Client: A target tryptophan sits amid the site, touched by both polar and aromatic binder side chains. The target is a Sigma-70 family RNA polymerase sigma factor from Nocardioidaceae, and the binder is a three-helix miniprotein of 79 residues.

Target: MTTSDDRVGALFATHAARLFAYARRYGPPELAEDLVSDAFVVAVRRHGDLPDDTGEAYAWLVGTVRKIAANQRRRDASYDRYWREAVRTYWCAGTSESPELVIAERDACLSALANLSESDRDLLLLVAWDGLTPEQAGAALGISRHTLAVRLHRARQRLTLHLVPAPAAGAATASE

Starting binder: MRSFLERLSDDELRELLKRGLRERFRFLESLYPQYYGALSRAFFSSVRLLASGEIDDEEVYERIQEIVEAFLEEVERYR

Co-folded model of the target and the binder:
């Protein structure tokens, strides 16, 4: 009948569950439903702008959710709280490790993230929490792959400064 | 010449999509904890390996995509 309805329907069937999981970063299930449905409304209205490649289309949808959520975040400064709460809630899920070791690692990681700028933290979350490739994260942010790669590398370096013990001073090289 | 979806108002389309999400994905609440946990832990372990030089950026992506693919396979099973 129409190829535009078929395109959007296929994207919904393929990506809606993953996009919903992404949107849960911003709040409870009802908010995630709103964000995903709003993003697909945009996809219907602007179907001519959708990339042909399905992975690129997913990045486009993530970027759309981000724009919608950013508008809502101006009225609700607690979005970072929902993300941090979700990390604390789910870090232990699917692991059999000791609760003390798991909590210590979680807290070390959250502390390291807190030392980053909001921009660096957001970039790392697109990869670590949202499961985007660097190419997809660049597309979602509206920046080139090269710019994304440079920023991601820098953000990871800053993150690692807080996750690894400081090297021993020259004493270690002198075999203390 | 407008398609069925294009003829709907924004409110009608939003409600159709929300119904589709609710009907297909209520079971996702049971899957999300393991998915989010696995993603978070995989990334931060990869950061430590990246810092040591044991892996590169492509290897980080591959580890994350394996988790994403496993999640999507679980979603497909529950349809």
């Amino acid at each position: 009948m129409t190829t535009s309805d078929d395109r959007v329907g296929a994207l919904f069937a393929t990506h809606a569950a993953r996009l919903f999981a992404y949107a849960r970063r911003y709040g409870p299930p009802e908010l995630a439903e709103d964000l995903v449905s709003d993003a697909f409304v945009v996809a219907v209205r602007r179907h001519g702008d959708l990339p042909d490649d399905t992975g690129e289309a997913y990045a486009w949808l993530v970027g759309t959710v981000r724009k919608i959520a950013a508008n809502q975040r101006r009225r609700d400064a607690s979005y970072d709280r929902y993300w941090r709460e979700a990390v604390r809630t789910y870090w232990c899920a699917g692991t059999s490790e000791s609760p003390e070791l798991v909590i210590a690692e979680r807290d070390a990681c959250l502390s390291a993230l807190a030392n980053l700028s909001e921009s660096d933290r957001d970039l790392l979350l697109l990869v670590a929490w949202d499961g985007l490739t660097p190419e997809q994260a660049g597309a979602a942010l509206g920046i080139s792959r090269h710019t994304l790669a440079v920023r991601l590398h820098r953000a990871r370096q800053r993150l690692t400064l807080h996750l690894v013990p400081a090297p021993a001073a020259g004493a270690a090289t002198a075999s203390e | 010449m407008r398609s069925f979806l294009e003829r709907l108002s924004d409110d009608e389309l939003r409600e159709l999509l929300k119904r589709g999400l609710r009907e297909r994905f209520r079971f996702l609440e049971s899957l999300y904890p393991q998915y989010y946990g696995a993603l978070s832990r995989a990334f931060f372990s990869s950061v430590r390996l990246l810092a040591s030089g044991e892996i590169d950026d492509e290897e980080v992506y591959e580890r994350i995509q394996e988790i994403v693919e496993a999640f999507l396979e679980e979603v497909e099973r529950y349809r």

Consultant: The complexes here are computer models, and every binding outcome is a prediction drawn from them, not a measurement.

Client: Would the K18N+Y32H variant be a stronger or a weaker candidate?

Consultant: Weaker, the prediction suggests. Binder Asn18 hydrogen-bonds to target Ser37 but gives up lysine's salt bridge to Asp34. Binder Tyr32 lies against target Phe20, Ala21 and Arg24, whereas the smaller histidine reaches only Ala21. Either loss could matter.

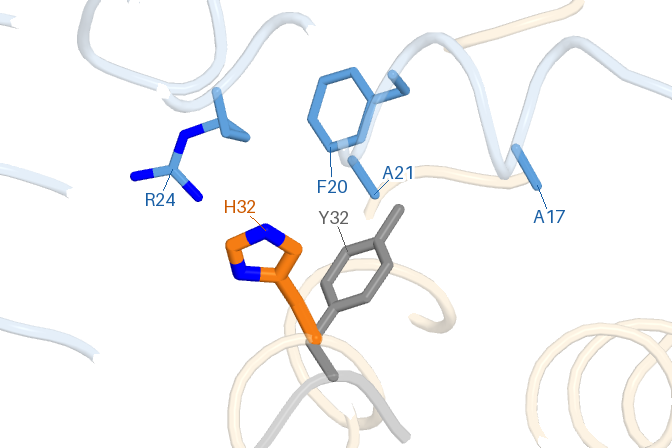
Y32H near target Phe20, Ala21 and Arg24, with the old side chain gray, the new one orange and target residues blue. Each close-up shows one of several predicted models, with close polar atoms joined by dashes; the text follows the consensus of the predictions, so the two can differ.

Client: What happens to binding with Y61R+Q65M?

Consultant: It probably improves. In the third helix, binder position 61 shifts from target Thr133 and Pro134 to Gly131 and Thr133. Binder Met65 trades a hydrogen bond to the target's Gly131 backbone for packing on Arg18, whose long stem may suit methionine. Both mutations carry forward.

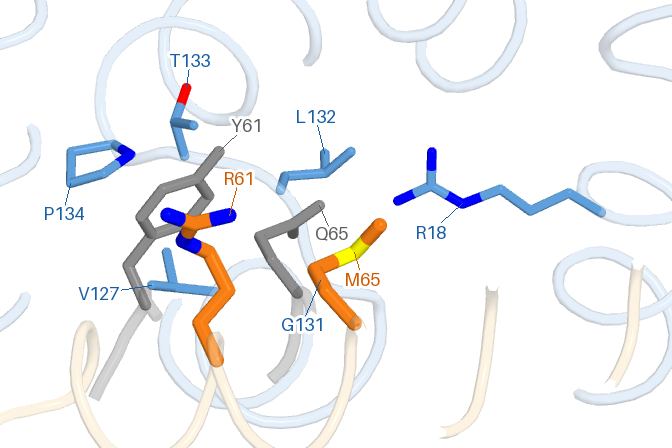
Y61R+Q65M beside target Arg18, Gly131, Thr133 and Pro134.

Client: Would L17F+Y36Q bind better or worse than the best design so far?

Consultant: Better, by prediction. Binder Phe17, in the first helix, keeps leucine's contacts with target Phe12, Ser37, Phe40 and Val41 and adds Val8 and Val44, plausibly filling this greasy patch more fully. Binder Gln36 touches target Ala86, Tyr90 and Trp129, as tyrosine does. Both stay, and neither can claim sole credit.

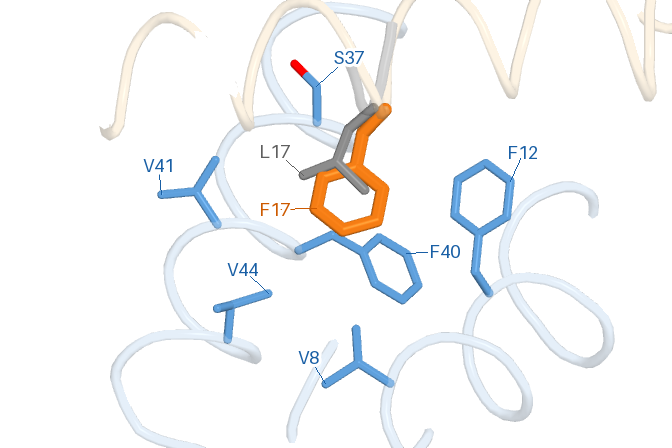
L17F among target Val8, Phe12, Phe40, Val41 and Val44.

Client: Is L39Q+R48H a stronger or a weaker candidate?

Consultant: Far weaker, it seems, with no reliable modelled placement. Before the change, binder Leu39 rests on target Trp129 and binder Arg48 pairs with target Glu105. Polar glutamine may be a poor partner for that tryptophan, but no dependable new contacts can confirm it.

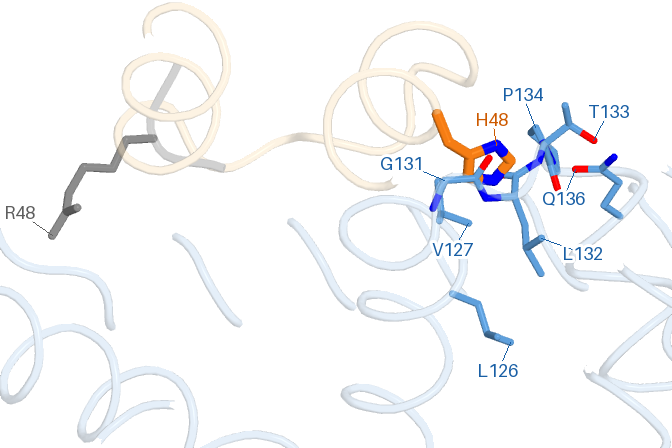
R48H, with the variant overlaid on the earlier pose, near target Val127, Gly131 and Thr133.

Client: What does L39W+S40Y do to binding?

Consultant: It probably deteriorates sharply. In the second helix, both positions still meet target Trp129, and binder Tyr40 keeps Trp91 and adds Val87. However, binder Gln36 loses target Ala86 and binder Phe43 loses target Trp129, suggesting that the larger rings crowd their neighbours.

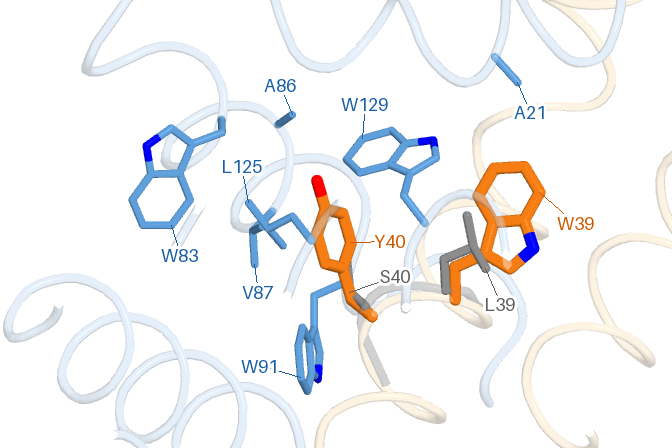
L39W+S40Y beside target Val87, Trp91 and Trp129.

Client: Would L13W+F44Y bind better or worse?

Consultant: Much worse in the prediction, which settles on no trustworthy arrangement. Binder Leu13 normally meets target Val41 and Val44, while binder Phe44 nestles among target Trp83, Trp91, Cys109 and Leu113. Extra bulk at the first site or a buried hydroxyl at the second could be responsible.

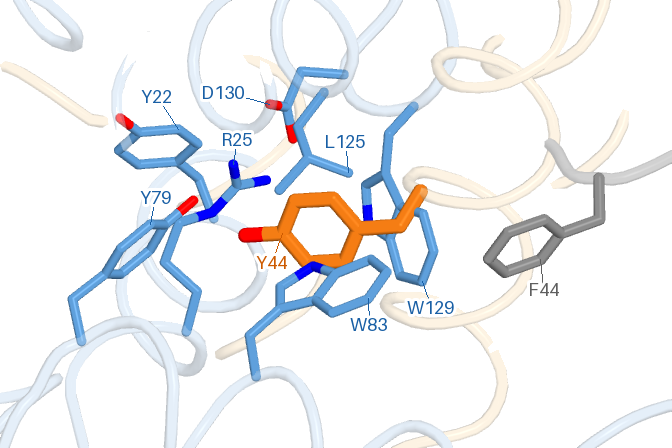
F44Y, with the variant overlaid on the earlier pose, near target Trp83, Leu125 and Trp129.

Client: Does F43Y+F44S make a stronger or a weaker candidate?

Consultant: Much weaker, the model suggests. Binder Tyr43 keeps target Leu125 and Trp129 and gains Trp91, but loses Leu124, Ala128 and Leu159. Binder Ser44 leaves the hydrophobic pocket and touches only target Glu105. Both surfaces seem to prefer nonpolar rings.

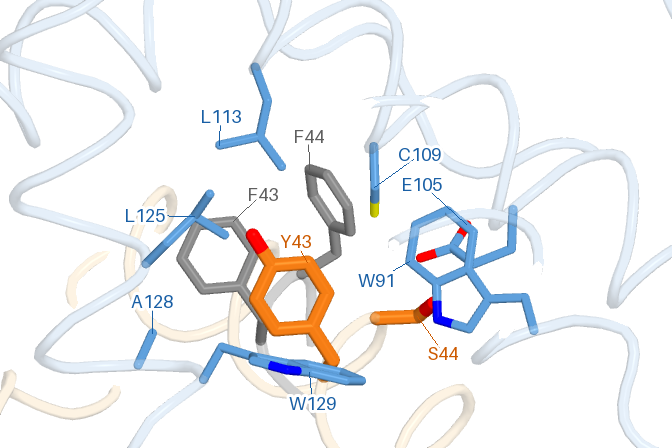
F43Y+F44S among target Trp91, Glu105, Leu125 and Trp129.

Client: What happens when the binder carries F17A+D57N?

Consultant: Binding probably falls steeply, and the binder's position becomes uncertain. Alanine removes the ring covering the target's Phe12 and Phe40 patch, and asparagine removes the charge that binder Asp57 offers target Arg156. Their separate costs are unknown.

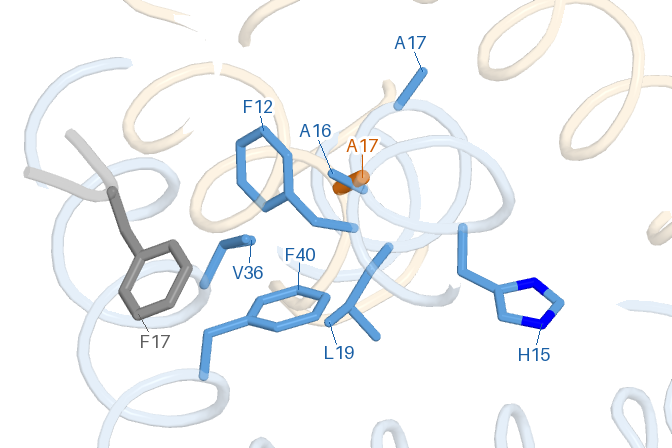
F17A, with the variant overlaid on the earlier pose, near target Phe12, Val36 and Phe40.

Client: Would G37A+R48G bind better or worse?

Consultant: Neither; it is predicted to be about the same. Binder Ala37 gains contact with target Ala93, while binder Gly48 gives up target Glu105 and Leu163. The Glu105 salt bridge therefore looks dispensable, unless the alanine compensates. The best design so far stays unchanged.

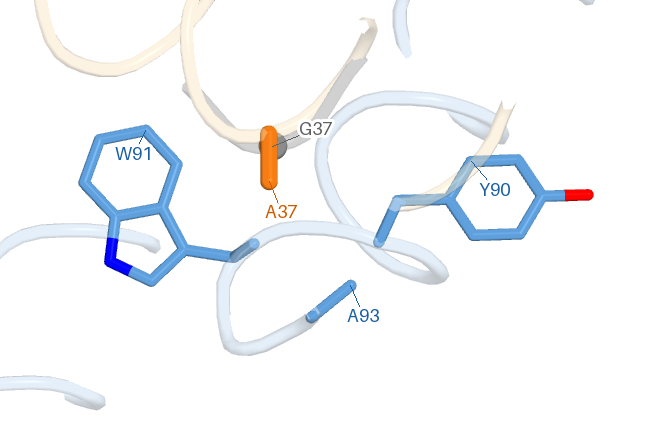
G37A beside target Tyr90, Trp91 and Ala93.

Client: Is E6R+F71Y stronger or weaker?

Consultant: Far weaker, it seems. Binder Arg6, in the opening loop, preserves the hydrogen bonds to target Arg45 and His47. Binder Tyr71 loses phenylalanine's hold on target Ala17 and Ala21, and binder Phe25 slips off target Ala16 and Ala17. The hydroxyl may disturb this nonpolar cluster, though positive charge near target Arg45 could also hurt.

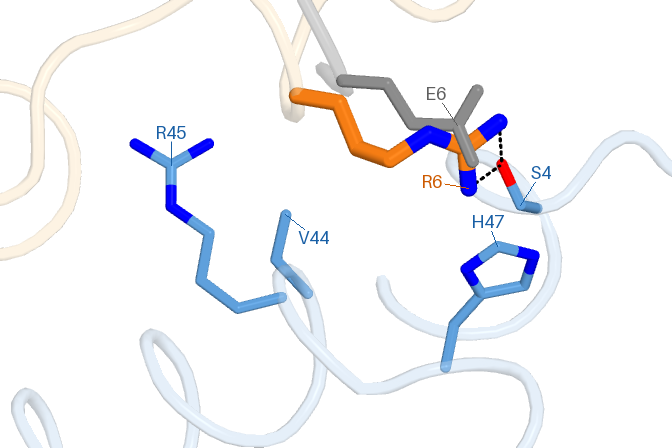
E6R beside target Val44, Arg45 and His47.

Client: How does binding respond to Y32I+L39Y?

Consultant: It probably deteriorates greatly, and the binder shifts. Binder Ile32 makes no lasting contact where tyrosine spans target Ala21, Arg24 and Tyr90. Binder Tyr39 meets target Trp91 instead of Trp129. Lost reach at one position and added bulk at the other may both contribute.

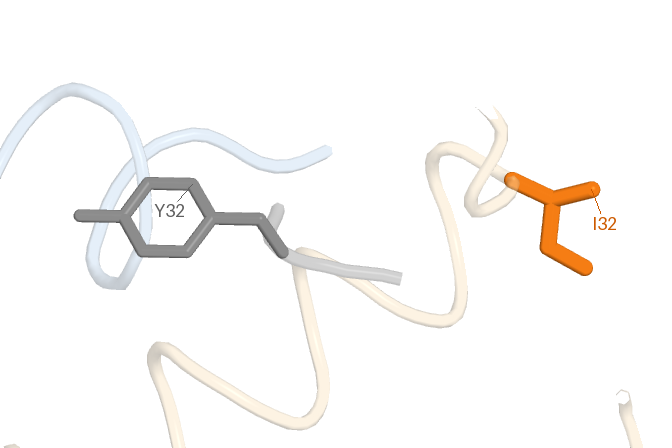
Y32I, with the old binder overlaid on the new pose and no target residue close enough to draw.

Client: Would R48Q+F71M bind better or worse?

Consultant: Far worse, by prediction. Binder Gln48 loses target Glu105 and only grazes Leu163, while binder Met71 loses target Ala17 and only brushes Ala21. Since the step with glycine at 48 holds level, losing the ring at 71 is the likelier cause.

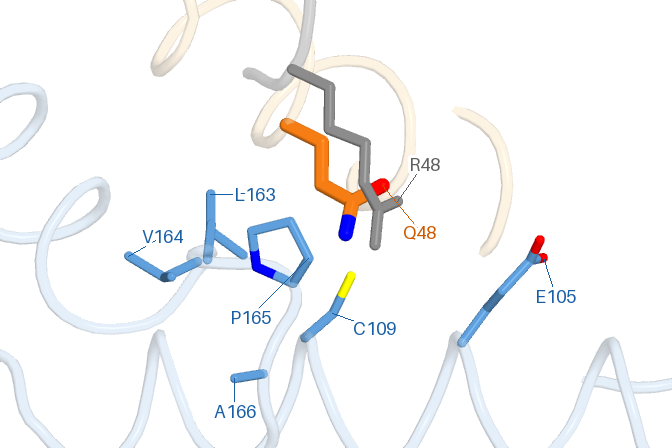
R48Q near target Glu105 and Leu163.

Client: Is R14G+L72V a stronger or a weaker candidate?

Consultant: Much weaker, it seems, with no credible docked model. Glycine removes binder Arg14's salt bridge to target Asp38 and may loosen the first helix. Binder Leu72 only skims target Ala17 and Arg18, so any cost from valine might lie in the binder's own fold.

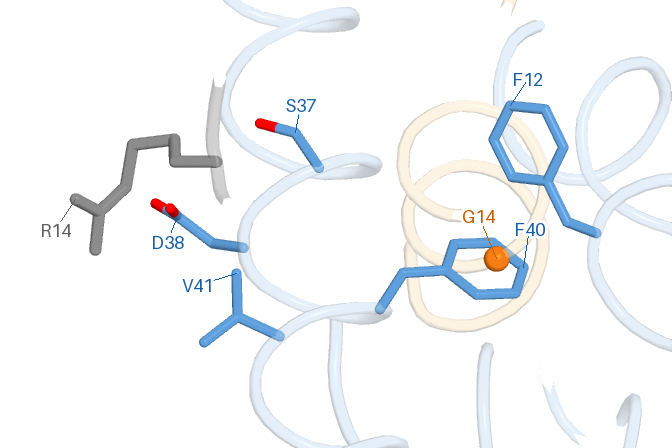
R14G, with the variant overlaid on the earlier pose, near target Ser37, Asp38 and Val41.

Client: What happens to binding with D10Y+P33Y?

Consultant: It probably drops sharply, with the binder repositioned. Binder Tyr10 keeps target Val41 but swaps the Arg45 salt bridge for a hydrogen bond to Asp38. Binder Tyr33 loses proline's contact with target Tyr90. Neither ring appears to replace what the smaller residue supplies.

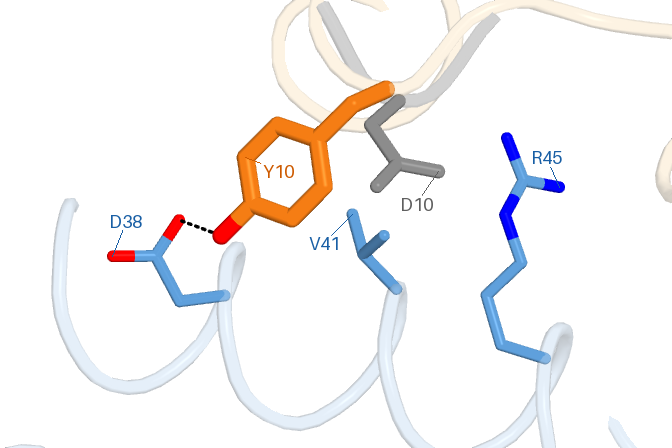
D10Y beside target Asp38, Val41 and Arg45.

Client: Would L28M+F44M bind better or worse?

Consultant: Worse than the best design so far, the model indicates. Binder Met28 retains leucine's contacts with target Ala17 and Phe20. Binder Met44 keeps target Trp91 and Cys109 but misses Trp83 and Leu113, so a flexible chain seems to fill this pocket less well than phenylalanine.

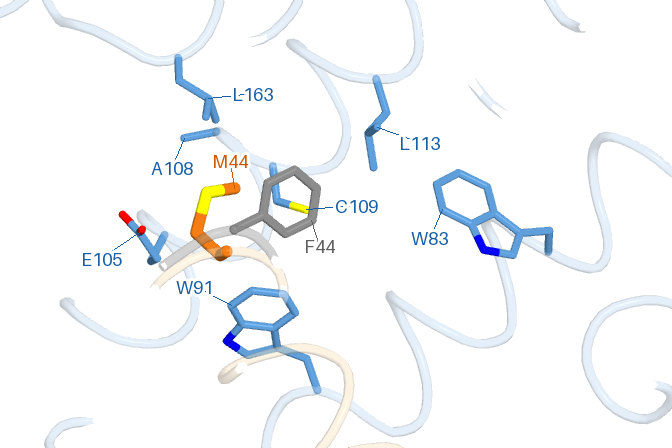
F44M among target Trp83, Trp91, Cys109 and Leu113.

Client: Is F25H+Y32M stronger or weaker?

Consultant: Weaker, it seems. In the loop after the first helix, binder His25 turns from target Phe12, Ala16 and Ala17 toward Pro29 and a hydrogen bond with Glu33. Binder Met32 keeps only target Ala21. The new bond apparently fails to repay the lost packing.

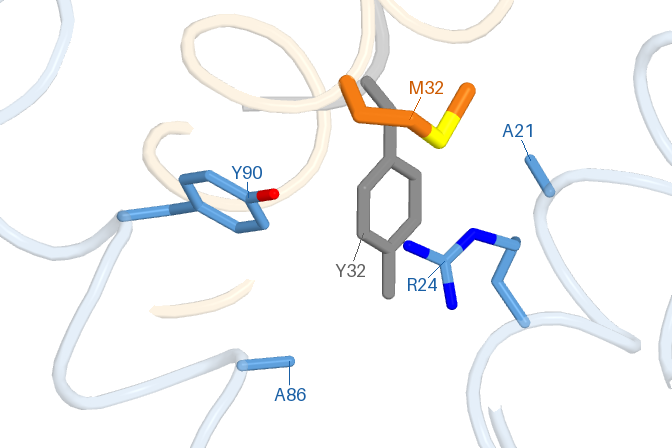
Y32M near target Ala21, Arg24 and Tyr90.

Client: What does R61A+M65D do to binding?

Consultant: It probably deteriorates. Binder Ala61 loses arginine's hydrogen bond to the target's Gly131 backbone and its contact with Thr133. Binder Asp65 forms a salt bridge with target Arg18 in place of methionine's packing on Arg18 and Gly131, which seems too little compensation.

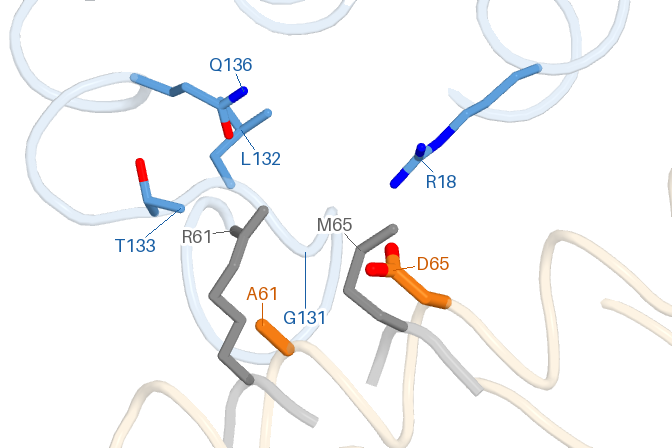
R61A+M65D beside target Arg18, Gly131 and Thr133.

Client: Would L13W+Q36F bind better or worse?

Consultant: Far worse, by prediction, with no dependable placement. Phenylalanine replaces binder Gln36 beside target Ala86, Tyr90 and Trp129, where the starting design accommodates a tyrosine. Both variants with binder Trp13 lack a settled position, so crowding against target Val41 and Val44 is the stronger suspect.

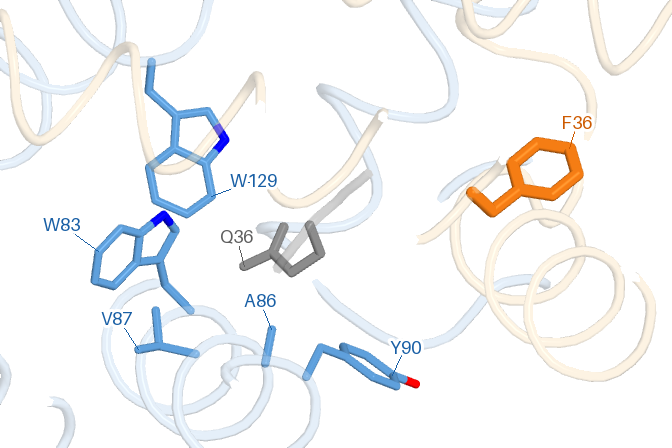
Q36F, with the variant overlaid on the earlier pose, near target Ala86, Tyr90 and Trp129.

Client: Which design comes out best overall?

Consultant: The one carrying L17F+Y36Q+Y61R+Q65M. It is predicted to bind better than the start, with a confidently modelled interface.

Final binder: MRSFLERLSDDELRELFKRGLRERFRFLESLYPQYQGALSRAFFSSVRLLASGEIDDEEVRERIMEIVEAFLEEVERYR

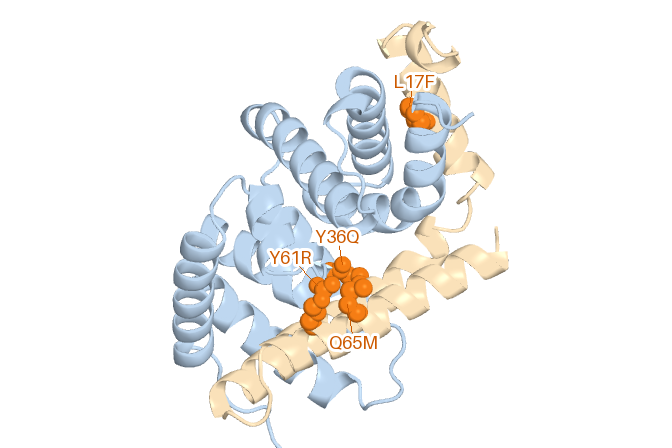
The final complex, with the target pale blue, the binder pale orange and side chains that differ from the start as orange spheres.

Client: What does this target want from a binder?

Consultant: The predictions favor well-fitted hydrophobic side chains, though paired mutations make each assignment an inference. Binder Phe17 covers the target's Phe12 and Phe40 patch, Phe43 meets the surface around Leu125 and Trp129, and Phe44 fills the pocket between Trp91 and Leu113. Binder Phe25, Tyr32 and Phe71 supply rings along the target helix running from Ala16 to Arg24.

Around these, the predictions favor keeping binder Asp10, Arg14, Lys18 and Asp57 opposite target Arg45, Asp38, Asp34 and Arg156, respectively, with long side chains at binder 61 and 65 near target Gly131. Binder position 36 accepts glutamine, and Arg48 appears replaceable. They disfavor enlarging binder Leu13, Leu39 or Ser40, adding hydroxyls to the phenylalanines at 43, 44 or 71, and trading broad packing for an isolated polar contact.